Designing an antibody Fv against a bacterial thioredoxin-like protein

The target was a bacterial protein with a thioredoxin-like fold, and the sequence used may represent just one domain of it. The binding site consisted mostly of loops, with some adjoining helix.

Target sequence: MEPHEKATQDCLAIEDDGAALACLKKVIEQYSDSDSCRPKLVLLVQEGCMPCKEEAALHKDDIARGIVQKISVNSSEGFAIAKKNDIFRIPSLLLLDCHDNLIMPV

Starting Fv: VH: QVQLVESGGGLVQPGGSLRLSCAASGLTLSDYFMNWVRQAPGKGLEWVSVIGSRGNTAYADSVKGRFTISRHNSKNTLYLEMNSLRPEDTAVYYCARLHENSPFALDVWGQGTTVTVSS VL: DIQLTQSPSSLSASVGDRVTITCQASQDISRYLNWYQQKPGKAPKLLIYDASKLQTGVPSRFSASGSGTDFTFTISSLQPEDIATYYCQHLNLDGGLTATFGGGTKVEIK

This is the structural model for those sequences.
């Protein structure tokens, strides 16, 4: 088991959703400089979506630091993520593996 | 070579039920978002429902709770189960594939099957 | 929900005429608008995707442009086989996945 996979699993065992998310953000920062396959947090949004602007504001600092990646479902990358994982509603905060497979919605 | 063929349309009384089928050839349905779109007589196109490659579904508000989209992978067939039918459900029903490489366009359509809901 | 308003609802033109159809979105949808042709008694056919990109096999007399809220579809020289209703379409995920179609524009030959 890769070190980031174990760290991710430990975070997901946390019962409190806020604490689990904080844990996941720390894992993402810890492995951000690694050349290895690492998890990512993606906020899927769409142009003109007011709830998306509200959700992005909640994650403003983490987006600025690159801990949360804001990606439009209208972009090639965002569309591929949405199609691969059957994401039908935005905004959606997603925990993905390095191959863009959904680990879980957050 | 890619083809979608709808069937199962017919005349049904209000409150009745009907199941539409969409048989695919030249593509594997489970690789795509598959959609139902309908067109009332003399009217425009109205999206009805979608099923994704992992089986997640979404519905137009006008049909939510009454219609169920599903897929049988080994038969390569998409279904629309319609219950509690109303006269306003009268339409030609098309199945359509979401474009594999361009976001949000419907690039392959069937020829449609007609549903008439009338007393 | 996003609304798409097409104009005109119908038009009549001569063979060889330039035909222009507009589609207006109720909010900014960037370039993510598609155009379909539906000939009488037939299923819709995708002509143009992402505002301006021609689908494979579509004649070059068809074109489109636009971004944001205002989109234009053009037939540079109308042919008899272009008798059809034309629809614009956008797919929205705000509040759940839905596809929205414009009301259509019926094109006839004088």
């Amino acid at each position: 088991m890769e070190p980031h996979e174990k760290a991710t699993q430990d975070c997901l065992a946390i019962e409190d959703d806020g604490a689990a998310l904080a844990c996941l953000k720390k894992v993402i920062e810890q492995y951000s400089d690694s050349d290895s396959c690492r998890p990512k947090l993606v906020l899927l949004v769409q142009e003109g979506c007011m709830p998306c602007k509200e959700e992005a504001a909640l994650h403003k600092d983490d987006i600025a630091r690159g801990i949360v990646q804001k990606i439009s479902v209208n972009s090639s990358e965002g569309f591929a993520i949405a199609k691969k994982n059957d994401i039908f509603r935005i905004p959606s905060l997603l925990l993905l593996d390095c191959h863009d497979n959904l680990i879980m919605p957050v | 070579q890619v083809q979608l063929v709808e069937s199962g349309g017919g005349l049904v009384q209000p409150g009745g039920s009907l199941r539409l089928s969409c048989a695919a050839s030249g593509l594997t349905l489970s690789d795509y978002f598959m959609n139902w779109v309908r067109q009332a007589p003399g009217k425009g196109l109205e999206w009805v429902s979608v099923i994704g490659s992992r089986g997640n579904t979404a519905y137009a508000d006008s049909v939510k709770g009454r219609f169920t989209i599903s897929r049988h992978n080994s038969k390569n067939t998409l279904y629309l189960e319609m219950n509690s039918l109303r006269p306003e459900d009268t339409a030609v029903y098309y199945c359509a594939r979401l474009h594999e490489n361009s976001p949000f366009a419907l690039d392959v359509w069937g020829q449609g099957t007609t549903v008439t809901v009338s007393s | 929900d996003i609304q798409l308003t097409q104009s005109p609802s119908s038009l009549s033109a001569s063979v060889g005429d330039r035909v222009t159809i507009t589609c207006q979105a109720s909010q900014d949808i960037s370039r993510y608008l598609n155009w379909y042709q539906q000939k009488p008694g037939k299923a819709p056919k995708l002509l143009i995707y992402d505002a301006s990109k021609l689908q494979t096999g579509v004649p070059s007399r068809f074109s489109a442009s636009g971004s944001g809220t205002d989109f234009t579809f053009t037939i540079s020289s109308l042919q008899p086989e272009d008798i059809a209703t034309y629809y614009c379409q956008h797919l929205n995920l705000d509040g759940g996945l839905t596809a929205t179609f414009g009301g259509g524009t019926k094109v006839e030959i004088k």

Residues are numbered sequentially along each chain, and binder residues carry the prefix VH or VL. All structures and binding outcomes here were computed predictions, not measurements.

At the start, VH covered the target's Phe79 and the stretch from Lys83 to Phe88, while VL reached Gln46, Glu47, Cys49, Asn74 and the loop from Phe88 to Ile90. Each variant was made from the best design so far, called the parent sequence, and compared with it.

1. VH F33W replaced a CDR-H1 phenylalanine that rested against the target's Lys83, Asp86 and Phe88. The variant's predicted affinity rose above that of the parent sequence, and the edit was kept. VH Trp33 preserved those contacts, reached the target's Ala82 and Ile87, and hydrogen-bonded to Asp86 and the Lys83 backbone. Indole offers a broader face than phenyl and adds an NH donor, which probably suited this partly greasy, partly polar patch.

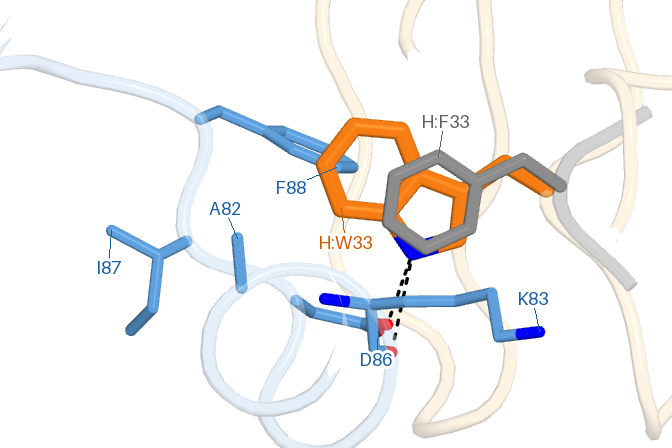
VH F33W is shown with the target's Ala82, Lys83, Asp86, Ile87 and Phe88, the old side chain in gray, the new one in orange and target residues in blue. Dashes in these pictures mark polar contacts in a single prediction; only those that persist from model to model count as bonds in the text.

2. VH Y32D/VL D94E changed a CDR-H1 tyrosine with no lasting target contact and a CDR-L3 aspartate lying against the target's Cys49 and Pro51. Computed binding after these edits was better than that of the parent sequence, and both were carried forward. VH Asp32 formed a salt bridge with the target's Lys83, while VL Glu94 kept the same neighbors. The charge pairing may have helped, but so may the longer reach of glutamate, and neither edit was tested alone.

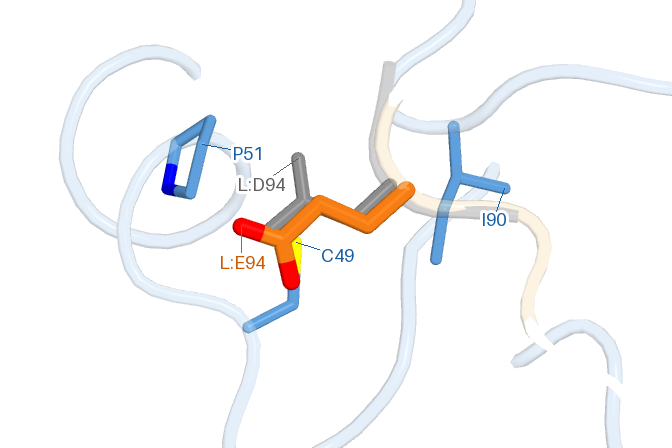
VL D94E is shown with the target's Cys49, Pro51 and Ile90.

3. VH R54Y/VL L93Y altered CDR-H2 and CDR-L3. VH Arg54 had hydrogen-bonded to the target's Lys84 backbone and leaned on Asn85 and Asp86. VL Leu93 had nestled among the target's Val73, Phe88 and Ile90. Once the edits were made, the binder was expected to grip more loosely, so the parent sequence stood. VH Tyr54 retained only a bond from its backbone to the target's Asp86, and VH Ser53 lost hydrogen bonds too. VL Tyr93 kept the leucine's contacts, so the weakened CDR-H2 network was a plausible cause, though the extra bulk in VL could have contributed.

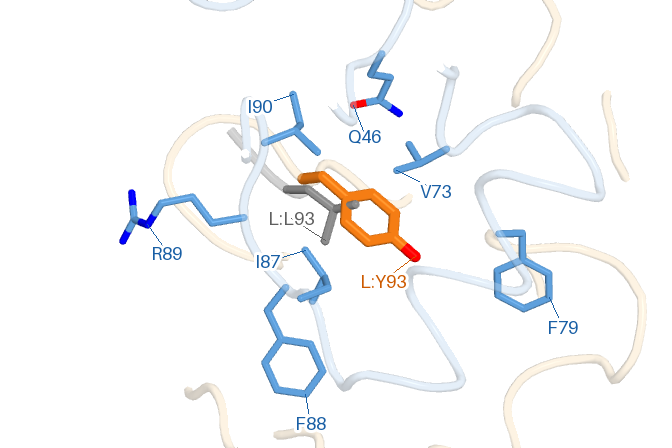
VL L93Y is shown with nearby target residues, including Val73, Phe88 and Ile90.

4. VL Y32R/L93E replaced a CDR-L1 tyrosine touching the target's Gln46 and Asn74, along with the leucine beside Val73, Phe88 and Ile90. The pair was predicted to be detrimental to binding and was discarded. VL Arg32 hydrogen-bonded to the target's Gln46 and Glu47 backbone. VL Glu93 moved toward the target's Cys49, giving up the hydrophobic cluster and the main-chain bond with Ile90. A carboxylate is costly to bury among nonpolar groups, and the new polar contacts apparently did not compensate.

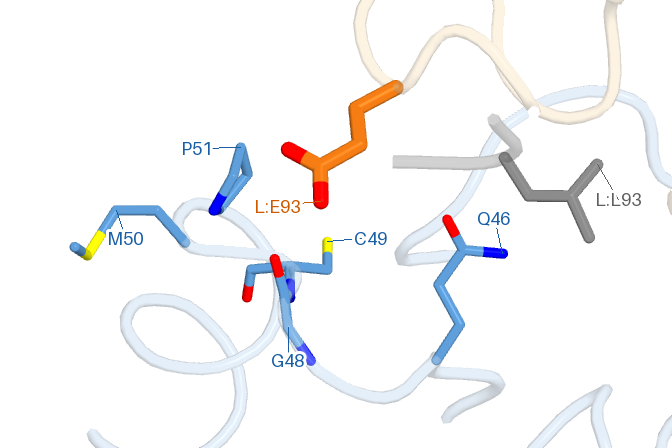
VL L93E is shown with the target's Gln46, Gly48, Cys49, Met50 and Pro51, with the old binder overlaid on the new pose.

5. VL L93A/G96S changed the same leucine and a CDR-L3 glycine that only grazed the target's Phe88 and Arg89. Modeling suggested that the binder lost affinity, and neither edit was retained. VL Ala93 still touched and hydrogen-bonded to the target's Ile90 but no longer reached Val73 or Phe88, while VL Ser96 remained peripheral. Lost hydrophobic contact was the likeliest explanation, although replacing glycine can also constrain a loop.

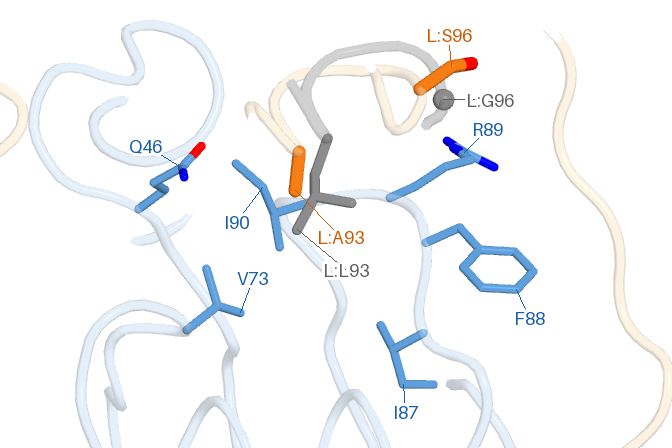
VL L93A/G96S is shown with nearby target residues, including Val73, Phe88, Arg89 and Ile90.

6. VH D31E/N56Y changed an aspartate at the fringe of the target's Lys83 and a CDR-H2 asparagine that contacted Phe88 and hydrogen-bonded to Asp86. The variant's predicted affinity stayed about level, and the parent sequence was retained. VH Glu31 stayed at the fringe. VH Tyr56 lost the bond to the target's Asp86 backbone but kept the one from its own backbone and still lay against Asp86 and Phe88, which may have been enough.

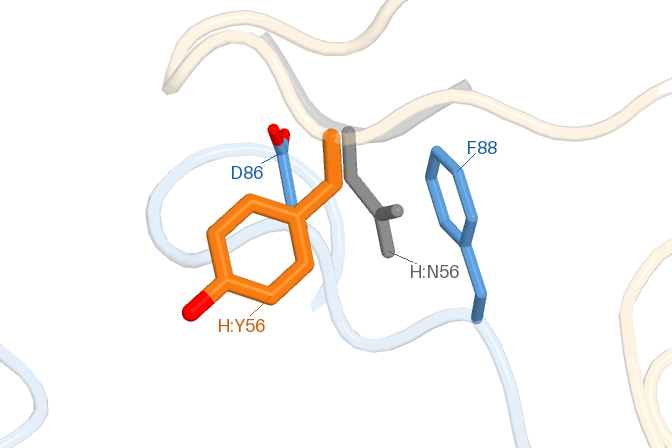
VH N56Y is shown with the target's Asp86 and Phe88.

7. VL L93Y/E94L replaced adjacent residues, the leucine against the target's Val73, Phe88 and Ile90 and the glutamate against Cys49 and Pro51. Computed binding was worse than that of the parent sequence, so both edits were dropped. VL Tyr93 lost the target's Val73, and VL Leu94 lost Cys49. In CDR-H3, VH Phe104 also came away from the target's Val73 and Phe79. The edited loop perhaps disturbed how the two chains sat together on the site.

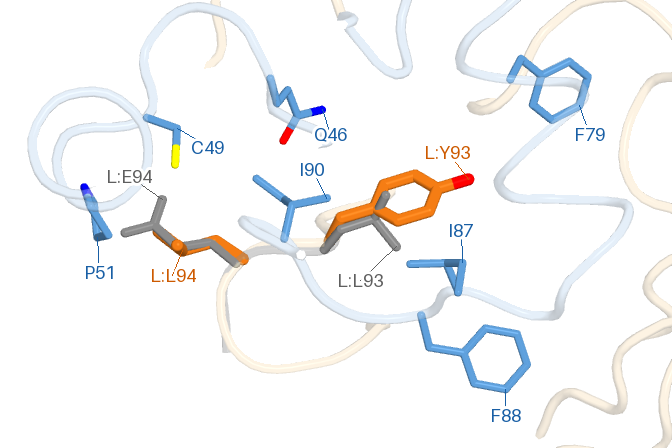
VL L93Y/E94L is shown with nearby target residues, including Cys49, Pro51, Phe88 and Ile90.

8. VH G52S/F104Y changed a CDR-H2 glycine that skirted the target's Asp86 and Phe88 and the phenylalanine resting on Val73 and Phe79. With these edits the modeled grip was looser, and the parent sequence stood. VH Ser52 hydrogen-bonded to the target's Asp86 and touched Phe88, and VH Tyr104 added contact with Asn74. However, VH Trp33 lost its hydrogen bonds to the target's Lys83 backbone and Asp86. A side chain at VH 52 may have crowded the tryptophan, though the added tyrosine hydroxyl could not be ruled out as a cause.

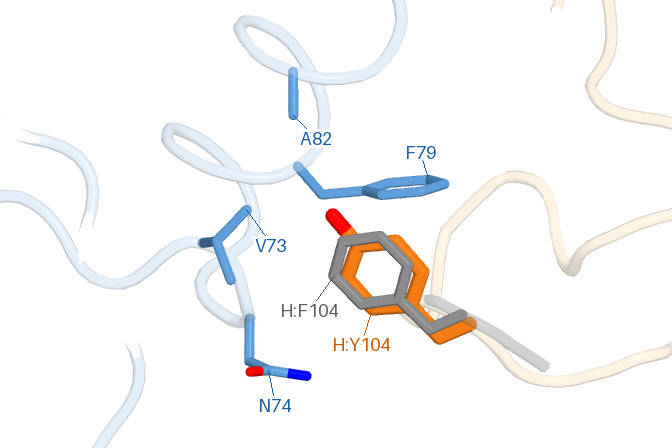
VH F104Y is shown with the target's Val73, Asn74, Phe79 and Ala82.

9. VH D32T/VL G95D replaced the aspartate paired with the target's Lys83 and a CDR-L3 glycine whose backbone bonded to Arg89. The edits were predicted to be roughly neutral for binding and were not kept. Each new residue only brushed its predecessor's partner, and VL Asp95 formed no salt bridge. Meanwhile VH Leu98 and VH Glu100 picked up contacts with the target's Lys83, possibly offsetting the losses. The VH Asp32 salt bridge therefore appeared replaceable.

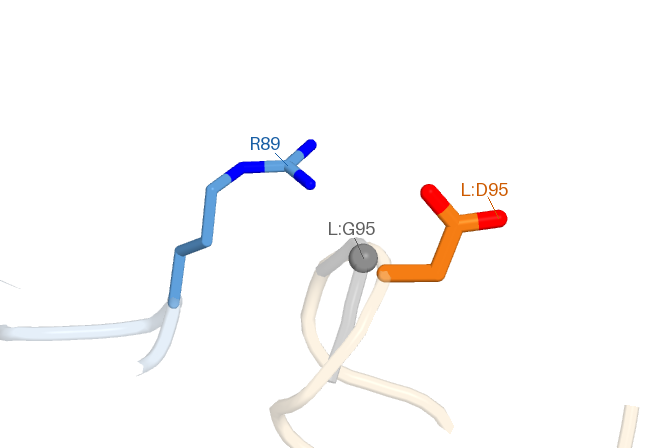
VL G95D is shown with the target's Arg89.

10. VL N92S changed a CDR-L3 asparagine that had no persistent contact with the target. Modeling suggested that the binder retained about the same affinity, and the parent sequence was unchanged. VL Ser92 only just reached the target's Gln46. Neighboring backbone groups gained bonds to that glutamine, while CDR-L1 lost contacts with it and Glu47, in what looked like an even exchange.

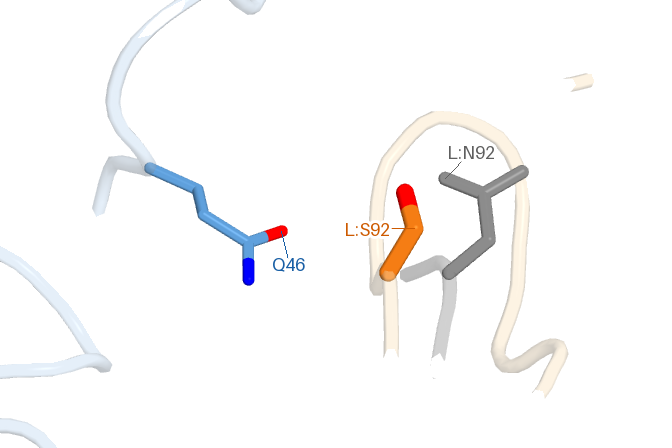
VL N92S is shown with the target's Gln46.

11. VH S53I/P103S replaced a CDR-H2 serine that hydrogen-bonded to the target's Asp86 and Lys83 backbone, and a CDR-H3 proline lying against Asn74 and Phe79. The variant's predicted affinity exceeded that of the parent sequence, and both edits were adopted. VH Ile53 lay against the target's Lys83 and kept its backbone bond to Asp86, while VH Ser103 made little contact. The backbones of VH Asp31 and VH His99 gained bonds to the target's Lys83. Isoleucine may have suited the lysine's hydrocarbon stem, or removing proline may have let CDR-H3 settle differently.

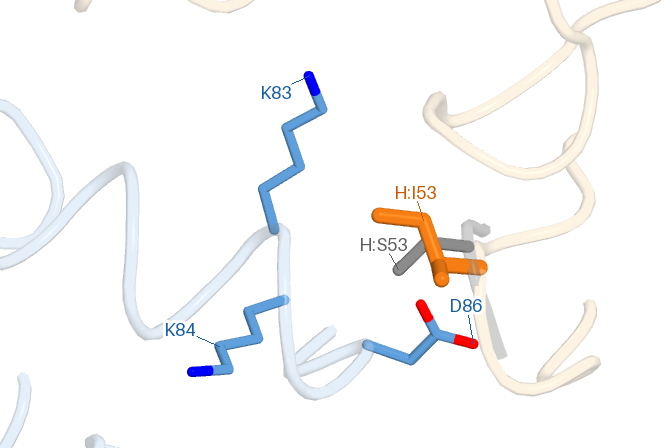
VH S53I is shown with the target's Lys83, Lys84 and Asp86.

12. VH A58R/L98I changed an alanine touching the target's Phe88 and a leucine touching Phe79. Computed binding was on par with that of the parent sequence, which was retained. Both new residues kept those contacts, and VH Ser102 gained contacts with the target's Phe79 and Asn74 backbone. VH Arg58 came close to the target's Arg89, and repulsion between them may have canceled any benefit.

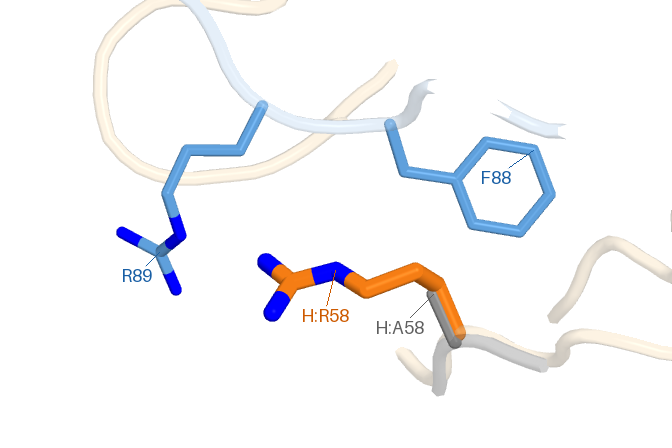
VH A58R is shown with the target's Phe88 and Arg89.

13. VH R54Y/VL L93D replaced the arginine, now hydrogen-bonded to the target's Asn85 as well as the Lys84 backbone, and the leucine among Val73, Phe88 and Ile90. The binder was expected to hold the target less tightly, and the edits were discarded. VH Tyr54 still lay against the target's Asn85 and Asp86 but lost the Lys84 and Asn85 bonds. VL Asp93 left the hydrophobic cluster and lost the main-chain bond with the target's Ile90. This echoed the glutamate in variant 4, again suggesting that the patch disfavored an acid.

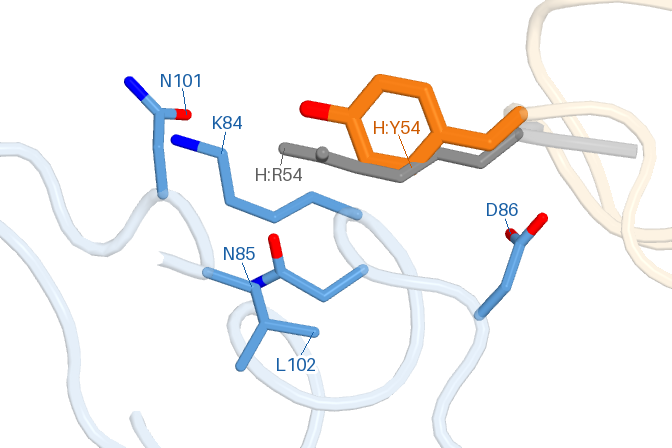
VH R54Y is shown with the target's Lys84, Asn85, Asp86, Asn101 and Leu102.

14. VH G52F/N56D changed the glycine on the edge of the target's Asp86 and Phe88 and the asparagine that touched both and bonded to Asp86. The pair was predicted to harm binding and was not kept. Both new residues contacted the target's Phe88, but VH Asp56 lost its hydrogen bonds and placed a negative charge near Asp86. As in variant 8, VH Trp33 lost its bond to the target's Lys83 backbone. Repulsion and crowding were both plausible causes.

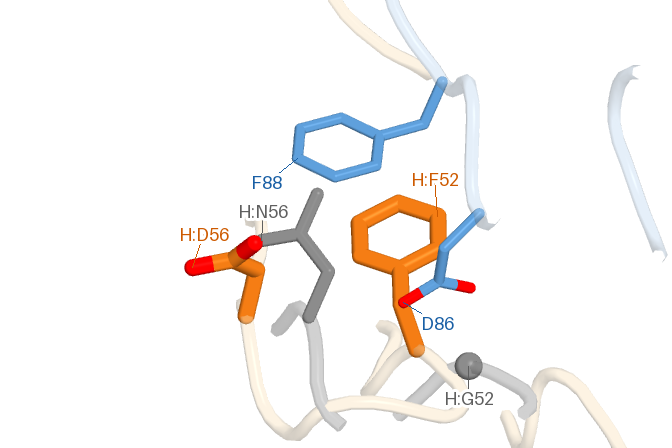
VH G52F/N56D is shown with the target's Asp86 and Phe88.

15. VH R54K/E100D changed the arginine bonded along the target's Lys84 to Asp86 and a CDR-H3 glutamate in marginal contact with Phe79 and Lys83. Modeling suggested that affinity was essentially preserved, so the parent sequence stood. VH Lys54 lost the bonds to the target's Lys84 and Asn85, while VH Asp100 touched Phe79 and formed a salt bridge with Lys83. The changes may have balanced, or the arginine's bonds may have mattered little.

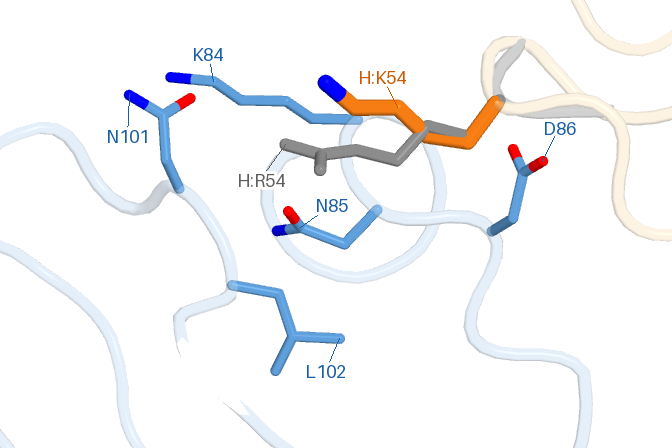
VH R54K is shown with the target's Lys84, Asn85, Asp86, Asn101 and Leu102.

The best design overall was variant 11, carrying VH Y32D/F33W/S53I/P103S and VL D94E. Its predicted binding was far better than that of the starting Fv, and its interface was modeled with confidence.

Final Fv: VH: QVQLVESGGGLVQPGGSLRLSCAASGLTLSDDWMNWVRQAPGKGLEWVSVIGIRGNTAYADSVKGRFTISRHNSKNTLYLEMNSLRPEDTAVYYCARLHENSSFALDVWGQGTTVTVSS VL: DIQLTQSPSSLSASVGDRVTITCQASQDISRYLNWYQQKPGKAPKLLIYDASKLQTGVPSRFSASGSGTDFTFTISSLQPEDIATYYCQHLNLEGGLTATFGGGTKVEIK

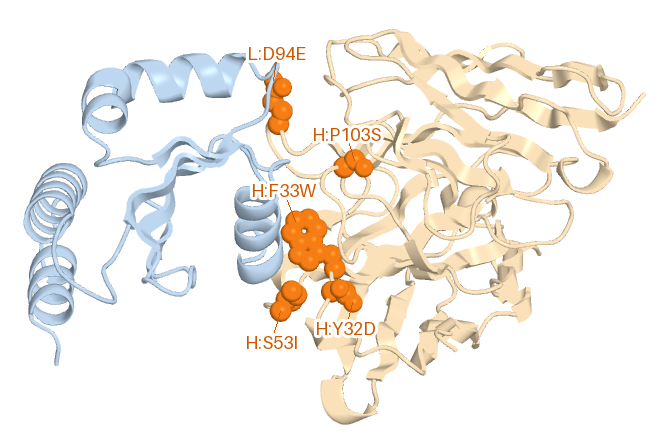
The whole final complex is shown with the target in pale blue, the binder in pale orange and side chains that differ from the start as orange spheres.

The predictions favored a binder that enclosed the target's Lys83, Asp86 and Phe88. Tryptophan at VH 33, large and able to donate a hydrogen bond, gave the only gain traceable to a single edit. Around it, the favored design had glycine at VH 52, isoleucine at VH 53, an acid at VH 32 that seemed replaceable, and CDR-H2 backbone bonds to the target's Asp86. A long basic residue served at VH 54, and a neutral one at VH 56.

The predictions also favored nonpolar cover for the target's Val73, Phe79, Phe88 and Ile90, supplied largely by VH Phe104 and VL Leu93, with main-chain bonds from CDR-L3 and VL Glu94 beside the target's Cys49 and Pro51. Every variant that replaced VL Leu93, whether with a smaller, aromatic or acidic residue, was predicted to bind worse, although each carried a second edit. With the same caution, the predictions argued against a side chain at VH 52, tyrosine at VH 54, and an acid at VH 56 facing the target's Asp86.